Substitutions in a nanobody against an HK97 gp10 family phage protein

The surface covered by this nanobody was a patch of helices and loops on an HK97 gp10 family phage protein from Foxunavirus, possibly one domain of the full protein. Arginines, a glutamate and a histidine lay beside a loop rich in tryptophan and proline. All structures and outcomes described here were model predictions, not experimental results.

Target sequence: MELKQATPEELDKISMRQIAIDAFHMVVAERQRQIETGRTPQRDALYHMGELGRAAASYAAPKGFRRVGPDNVTPLIWPWGPGTFKSEPQTVDGRLGELAKAGALVLAEMERLLLTKS

Starting nanobody: QVQLQESGGGLVQAGGSLRLSCAASGNTIKYPNAGWYRQAPGKEREFVASIIWNGVTEYADSVKGRFTISRDNAKNTVYLQMNSLKPEDTAVYYCAVHDASDPDAPTITLYWGQGTQVTVSS

Predicted starting complex, target first:
């Protein structure tokens, strides 16, 4: 009796699903880290000036598309003071870190908006 | 420890102009994000305009091209220049300011003024 092995196509589908799961986990883990450091939905409910969306856009944009201020790091749309934007090297790992922050900030803004609907 | 005082409201004919001021007193906010909001009778308070600490501005669609927010850091004062006023701009206008120094602060202290009435007659 031959053992049935996954086809190359079946292995590709499993790999694509795992990649999607890994990306979601990176965003969720960053959102959890934000909450643990005090960036809760209850705190964020006080934002009224698009801060979370501006911050998400700042991280989502690749470095070359960021219009930055005098420190050559902090994007002009960044809503908080100097030294608070955490730019990473534009390697794969650095971009994944920045994109996890962008995704987590989108989730934070969605949570803020959902609280206003309740 | 920050108090906001609005001024410059009043009654004006449609098509006229007003300039609102919001003067801050008390402790100095190092990185102030400021905005104007308005509330008409029977309606929810709505965003009008904002200016963040580095000067970037945002406007509600209903006021774009007619209203201009600005800030004089030396006077700790935020302004709203309102041109081409319409009866639907009638509301109590509030300014708000918060300190944008630390995105990880456990609380966000948002200071509000007491409001100034703007009435636009047709």
């Amino acid at each position: 009796m031959e053992l049935k092995q996954a086809t190359p196509e079946e292995l590709d589908k499993i790999s694509m699903r795992q990649i999607a799961i890994d990306a979601f986990h990176m965003v969720v883990a960053e959102r959890q880290r934000q909450i643990e450091t005090g960036r809760t939905p209850q705190r964020d409910a006080l934002y009224h000036m698009g801060e979370l969306g501006r911050a998400a856009a700042s991280y989502a944009a690749p470095k070359g598309f960021r219009r930055v201020g005098p420190d050559n790091v902090t994007p002009l749309i960044w809503p908080w003071g100097p030294g608070t934007f955490k730019s990473e090297p534009q390697t794969v790992d650095g971009r994944l870190g920045e994109l996890a922050k962008a995704g987590a900030l989108v989730l934070a803004e969605m949570e803020r908006l959902l609280l206003t609907k309740s | 420890q920050v108090q906001l005082q609005e001024s410059g409201g009043g009654l004006v004919q449609a098509g006229g102009s007003l300039r609102l001021s919001c003067a801050a007193s008390g402790n100095t906010i190092k990185y102030p994000n400021a905005g104007w909001y308005r509330q008409a009778p029977g309606k929810e308070r709505e965003f009008v305009a904002s200016i963040i600490w580095n000067g970037v501005t945002e406007y509600a669609d209903s006021v774009k091209g007619r209203f201009t927010i600005s800030r004089d850091n030396a006077k700790n004062t935020v302004y709203l220049q309102m041109n081409s006023l319409k009866p639907e701009d009638t509301a109590v206008y509030y300014c708000a300011v918060h300190d944008a120094s630390d995105p990880d602060a456990p609380t966000i202290t948002l200071y509000w003024g007491q409001g100034t009435q703007v009435t636009v007659s047709s």

Numbering ran sequentially along each chain rather than by an antibody scheme, and residues are the nanobody's unless marked as the target's. In the starting model, CDR1 and CDR2 lay along the target loop from L76 to P82, framework Y37 met target H48, and CDR3 reached from target R39 and R43 to E51 and W80. Each mutant was built on, and compared with, the best design up to that point, called the parent sequence.

The binder bearing I52D+N54D+E58D+P106S was predicted to engage the target far less tightly than the parent sequence. In CDR2, N54 had hydrogen-bonded to the backbone of target L76, while I52 had grazed the same loop and E58 had grazed target R54. CDR3 residue P106 had lain near target R43. The mutant could not be placed reliably. Added negative charge beside a largely nonpolar loop may have been costly, but no substitution was isolated.

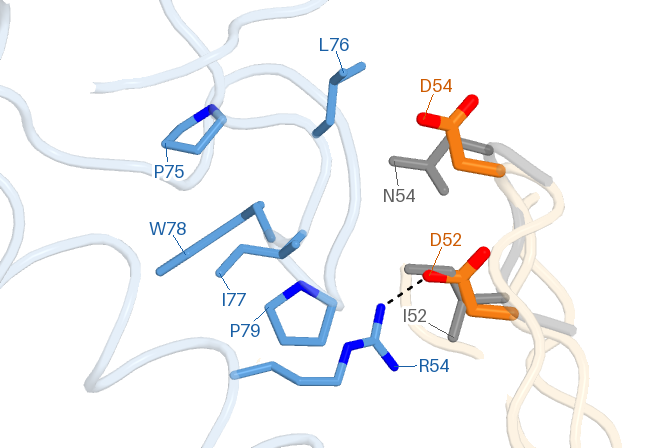
I52D and N54D near target R54 and P75 to P79, with old side chains gray, new ones orange and target residues blue. Throughout, dashed lines are the polar contacts of just the one model drawn; the discussion ignores those that don't recur across predictions.

Computed scoring placed P103D far below the parent sequence. This CDR3 proline had rested against target W80 and T84, while its backbone hydrogen-bonded to target R39 and R43. With aspartate, no dependable pose emerged. Despite the nearby arginines, an acid apparently could not replace a ring that provides nonpolar surface and restrains the loop.

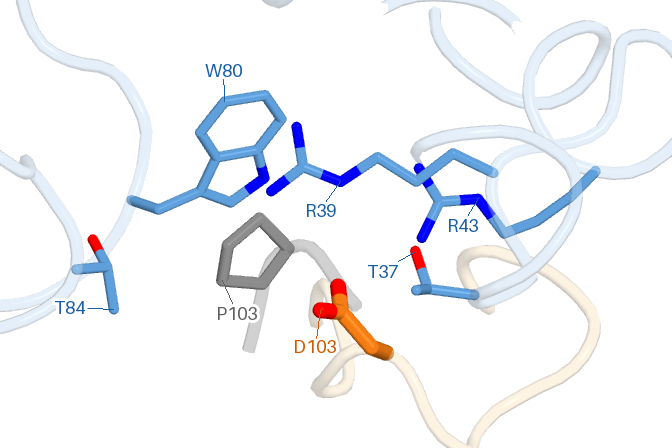
P103D laid onto the earlier pose, near target R39, R43, W80 and T84.

The model indicated that G35M+A100K+L110V greatly weakened the interface. A100 in CDR3 had sat against target W80, with a backbone hydrogen bond to target G81. G35 had only brushed target M49, and L110 target L46 and H48. The binding mode became uncertain. Lysine or methionine may have crowded a site previously filled by a very small residue.

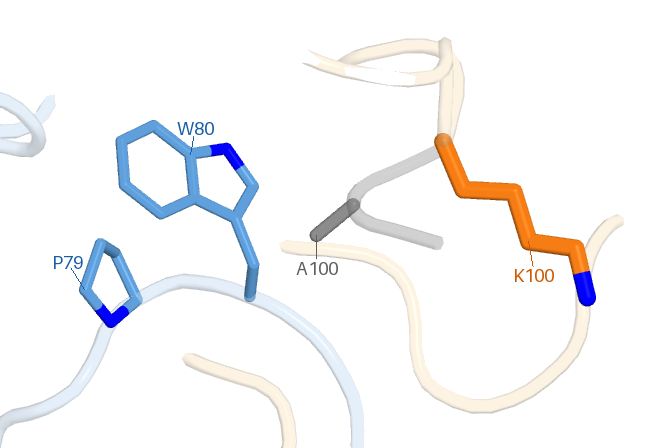
A100K laid onto the earlier pose, beside target P79 and W80.

For S50V+E58D+P106L+L110E, predicted affinity rose, and this mutant became the parent sequence. In CDR2, V50 kept the contact with target M49 using a more hydrophobic side chain, and D58 formed a salt bridge with target R54. In CDR3, E110 lay against target H48 and hydrogen-bonded to it, while L106 remained peripheral. Y37 gained a hydrogen bond to target H48, and H98 traded contact with target Y47 for H48 and the L46 backbone. The new polar pairings plausibly helped, though credit could not be divided.

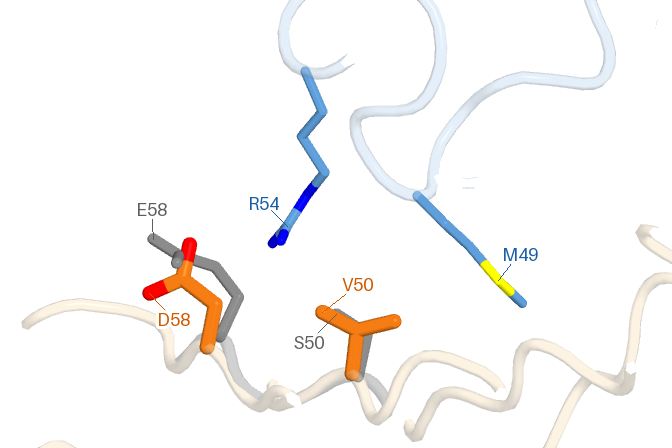
S50V and E58D with target M49 and R54.

The nanobody carrying G35A+I52V+D58G+A96D was predicted to bind far more weakly than the parent sequence. Glycine at 58 removed the acid that had paired with target R54. G35 and A96 had been at the fringe of target M49, and I52 near target R54, I77 and W78. No pose was trustworthy. Losing the salt bridge and putting a charge near methionine were both possible causes.

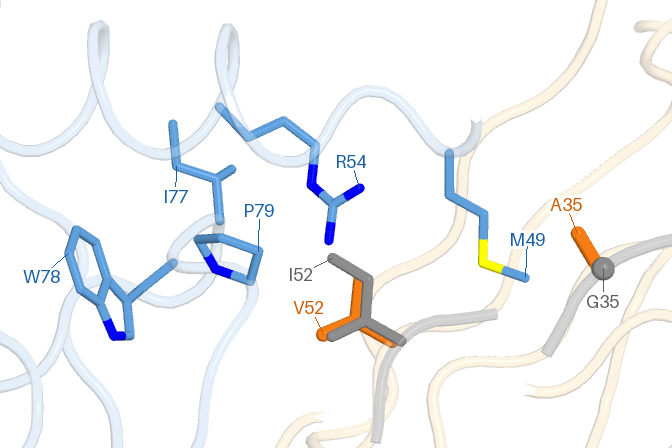
I52V and G35A near target M49, R54 and I77 to P79.

I52F ranked above the parent sequence in the predictions and was carried forward. Isoleucine at this CDR2 position had hardly reached the target, whereas phenylalanine pressed against target R54 and P79. Aromatic faces pair well with both arginine and proline, so the ring probably filled underused space. Because it was made alone, this substitution could take the credit.

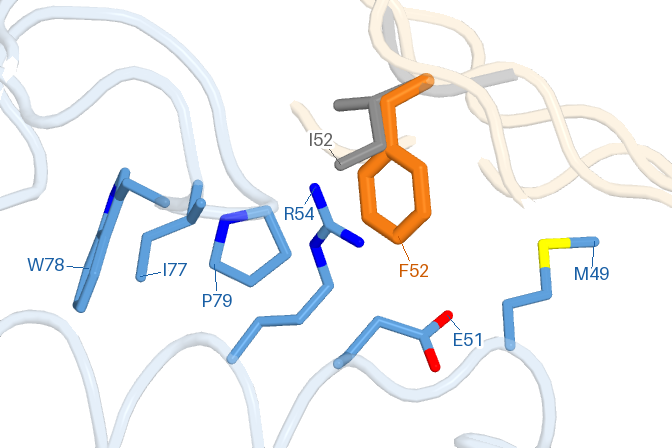
I52F among target M49, E51, R54 and I77 to P79.

According to the model, W53I+V56L+P103W weakened the interface severely. W53 in CDR2 had covered target W80, G81 and P82 and hydrogen-bonded to the W80 backbone, and V56 had contacted target L76. The mutant had no convincing placement. Isoleucine lacks the broad ring and hydrogen-bond donor of tryptophan, but the simultaneous loss of P103 could have been enough.

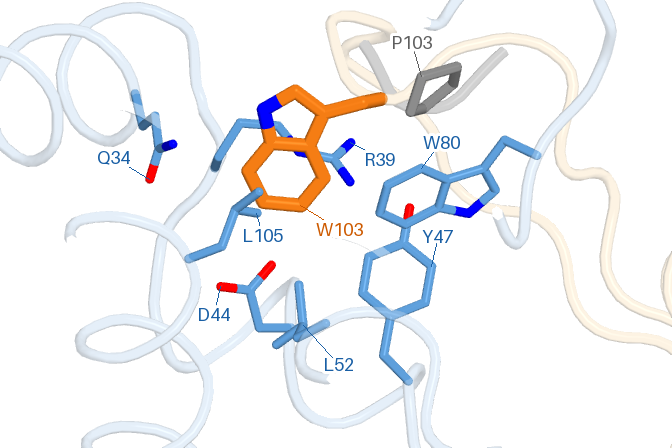
P103W with target R39, D44, Y47 and W80.

With N33R+H98R+P103M+E110F, expected affinity fell far below that of the parent sequence. N33 in CDR1 had hydrogen-bonded to the backbone of target P79, H98 in CDR3 to target E51 and the L46 backbone, and E110 to target H48. With all these residues and the proline replaced, the model found no reliable arrangement, so arginine at 98 could not be judged separately.

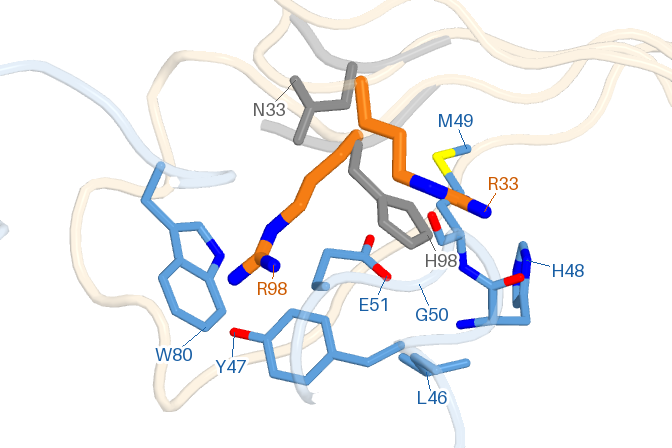
H98R and N33R laid onto the earlier pose, near target L46 to E51 and W80.

The binder bearing H98F was predicted to hold the target far less tightly than the parent sequence. Phenylalanine kept the contact with target M49 but could not reproduce the hydrogen bonds to target E51 and the L46 backbone. Y37 also lost its bond to the backbone of target H48, and E110 its bond to that histidine. Position 98 therefore seemed to support a polar network that a nonpolar ring could not sustain.

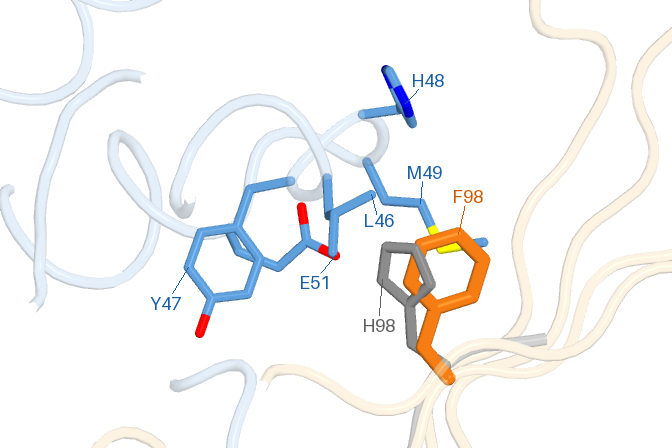
H98F beside target L46, Y47, H48, M49 and E51.

Computed scoring put P32Y+H98K+A105T above the parent sequence, which it replaced. K98 retained the contacts with target M49 and the L46 backbone, lay along target Y47, hydrogen-bonded to target H48 and formed a salt bridge with target E51. T105 kept the backbone bond to target R43, and position 32 in CDR1 made no lasting contact before or after. W53 gained contacts with target T74, P79 and the W78 backbone. Lysine, with its nonpolar stem and charged tip, was the likeliest contributor, although it was not tested alone.

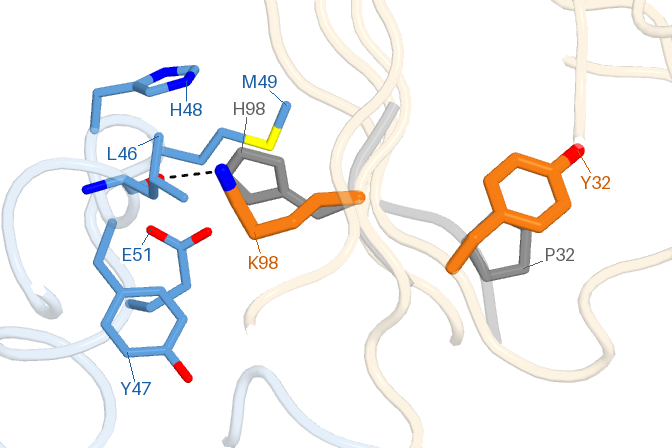
H98K and P32Y, with target L46 to M49 and E51.

In the model, N54E+D102R+P103K+L106Y left a much weaker interface. N54 had bonded to the backbone of target L76, D102 had skirted target Y47 and W80, and L106 had by then settled against target G38. The pose became indeterminate. Besides removing P103, the mutant brought positive charges into CDR3 near target R39 and R43, where they may have been repelled.

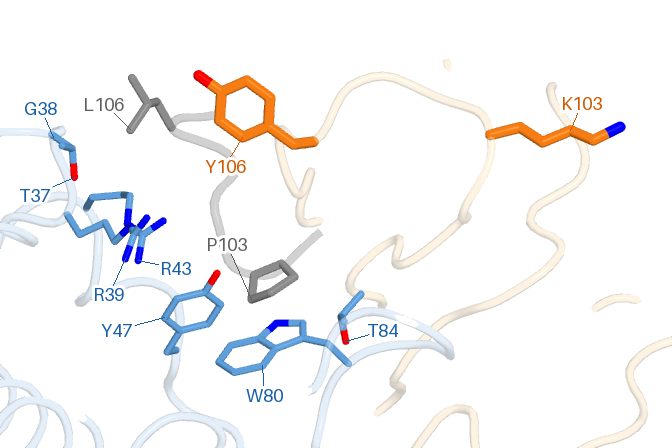
L106Y and P103K laid onto the earlier pose, near target G38, R39, R43 and W80.

For Y31E+N33R+T105V+I108V, predicted affinity dropped sharply. In CDR1, Y31 had covered target G81 and P82, and N33 had bonded to the P79 backbone. In CDR3, T105 had bonded through its backbone to target R43, and I108 had nestled against target R43, L46 and Y47. No credible pose remained. The charged CDR1 residues looked more disruptive than the valines, but that was an inference from chemistry alone.

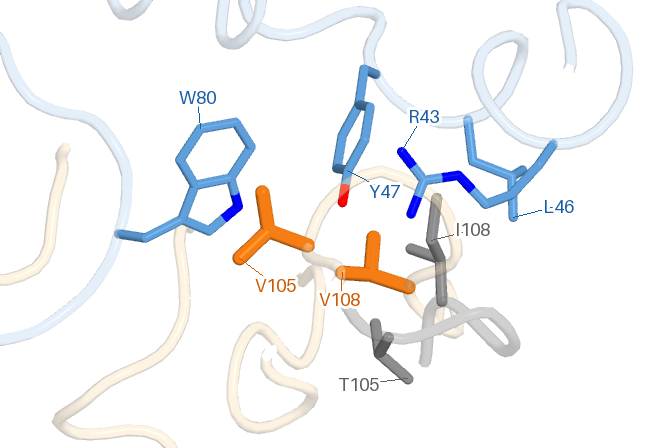
I108V and T105V laid onto the earlier pose, near target R43, L46, Y47 and W80.

The nanobody with F52V+P103F+I108S+E110Y was expected to bind far less tightly than the parent sequence. It gave up the ring against target R54 and P79, the proline against target W80, the hydrophobic side chain against target L46 and Y47, and the acid at target H48. The model could not position it with confidence, and any of these losses might have contributed.

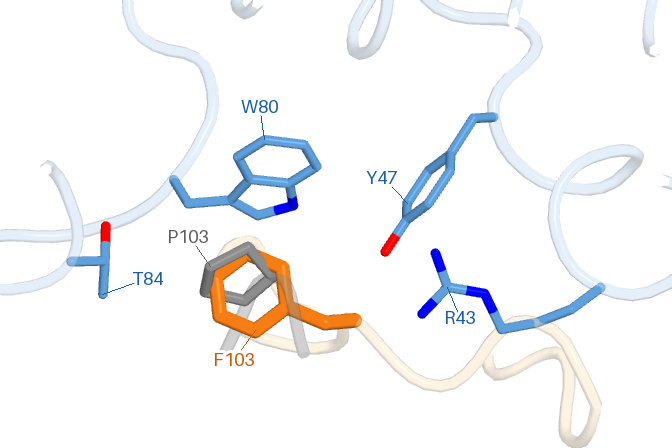
P103F laid onto the earlier pose, among target R43, Y47, W80 and T84.

Y31I+G35S+P103L+T105A fell far below the parent sequence in the computed ranking, with no dependable pose. T105A restored the starting residue at a backbone contact, so it was an unlikely cause, and G35 had only skimmed target M49. Losing the rings of Y31, over target G81 and P82, and P103, against target W80, seemed more consequential.

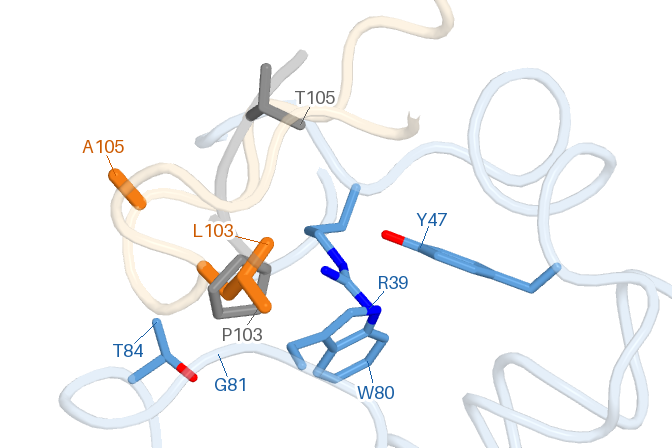
P103L and T105A near target R39, Y47, W80, G81 and T84.

The model suggested that A34V+V50F+F52L greatly weakened the interface. A34 in CDR1 had lain just beside target M49, V50 directly against it, and F52 against target R54 and P79. The mutant's placement was unresolved. Larger side chains may have crowded the methionine, while leucine offered no aromatic face at 52.

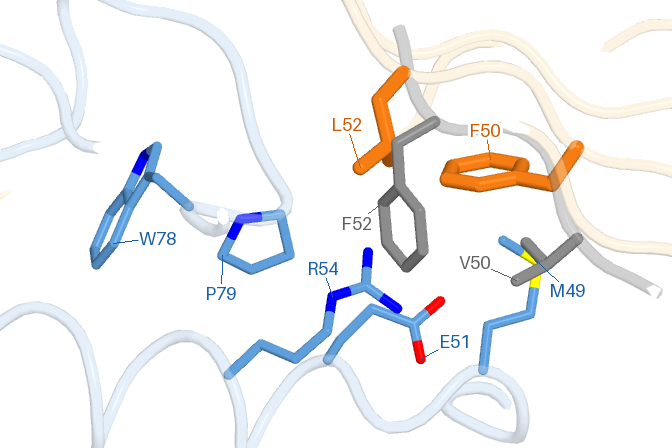
F52L and V50F with target M49, E51, R54, W78 and P79.

For S101G, predicted affinity fell relative to the parent sequence. Serine at this CDR3 position had made only glancing contact with target T84, and glycine was similarly marginal near target W80 and T84. D102 gained contact with target T84, but W53 lost target T74 and P79. The contacts at 101 did not explain the decline, though added loop flexibility might.

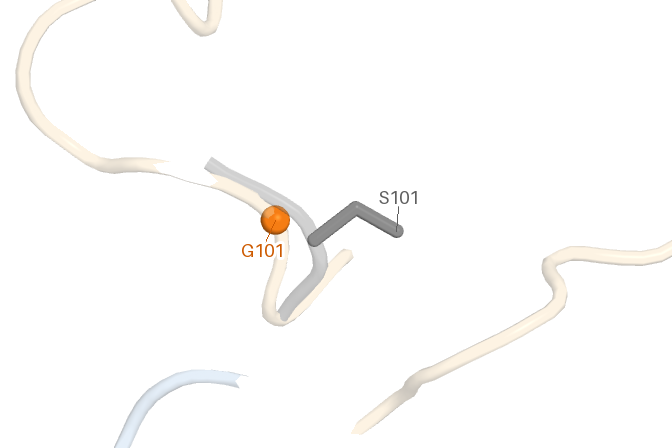
S101G, with no target residue close enough to be drawn.

The best design overall combined P32Y+S50V+I52F+E58D+H98K+A105T+P106L+L110E. It was predicted to bind far better than the starting nanobody, with moderate confidence in the modelled interface.

Final nanobody: QVQLQESGGGLVQAGGSLRLSCAASGNTIKYYNAGWYRQAPGKEREFVAVIFWNGVTDYADSVKGRFTISRDNAKNTVYLQMNSLKPEDTAVYYCAVKDASDPDTLTITEYWGQGTQVTVSS

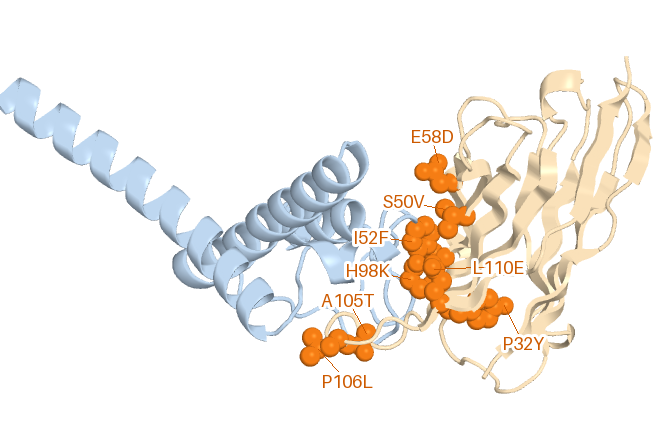
The final complex, with the target pale blue, the nanobody pale orange and side chains that differ from the start as orange spheres.

The predictions favored aromatic cover for the target's tryptophan- and proline-rich loop, supplied by Y31, F52 and W53, with N33 and N54 bonding to its backbone. Around target L46 to E51, they favored a hydrogen-bond donor at 98, with lysine in the best design, supported by Y37 and E110 at target H48. Modest hydrophobic side chains at 50 and 108 suited target M49, L46 and Y47, small A100 fitted against target W80, and D104 paired with target R39. D58 accompanied a gain, but its salt bridge to target R54 was absent from the final model.

The clearest things to avoid were phenylalanine at 98, glycine at 101 and replacement of P103. Every mutant lacking that proline fared far worse in the predictions, although only aspartate was tried alone. Added bulk near target M49 and new charges along the target's nonpolar loop also appeared unfavorable, on the weaker evidence of combined substitutions.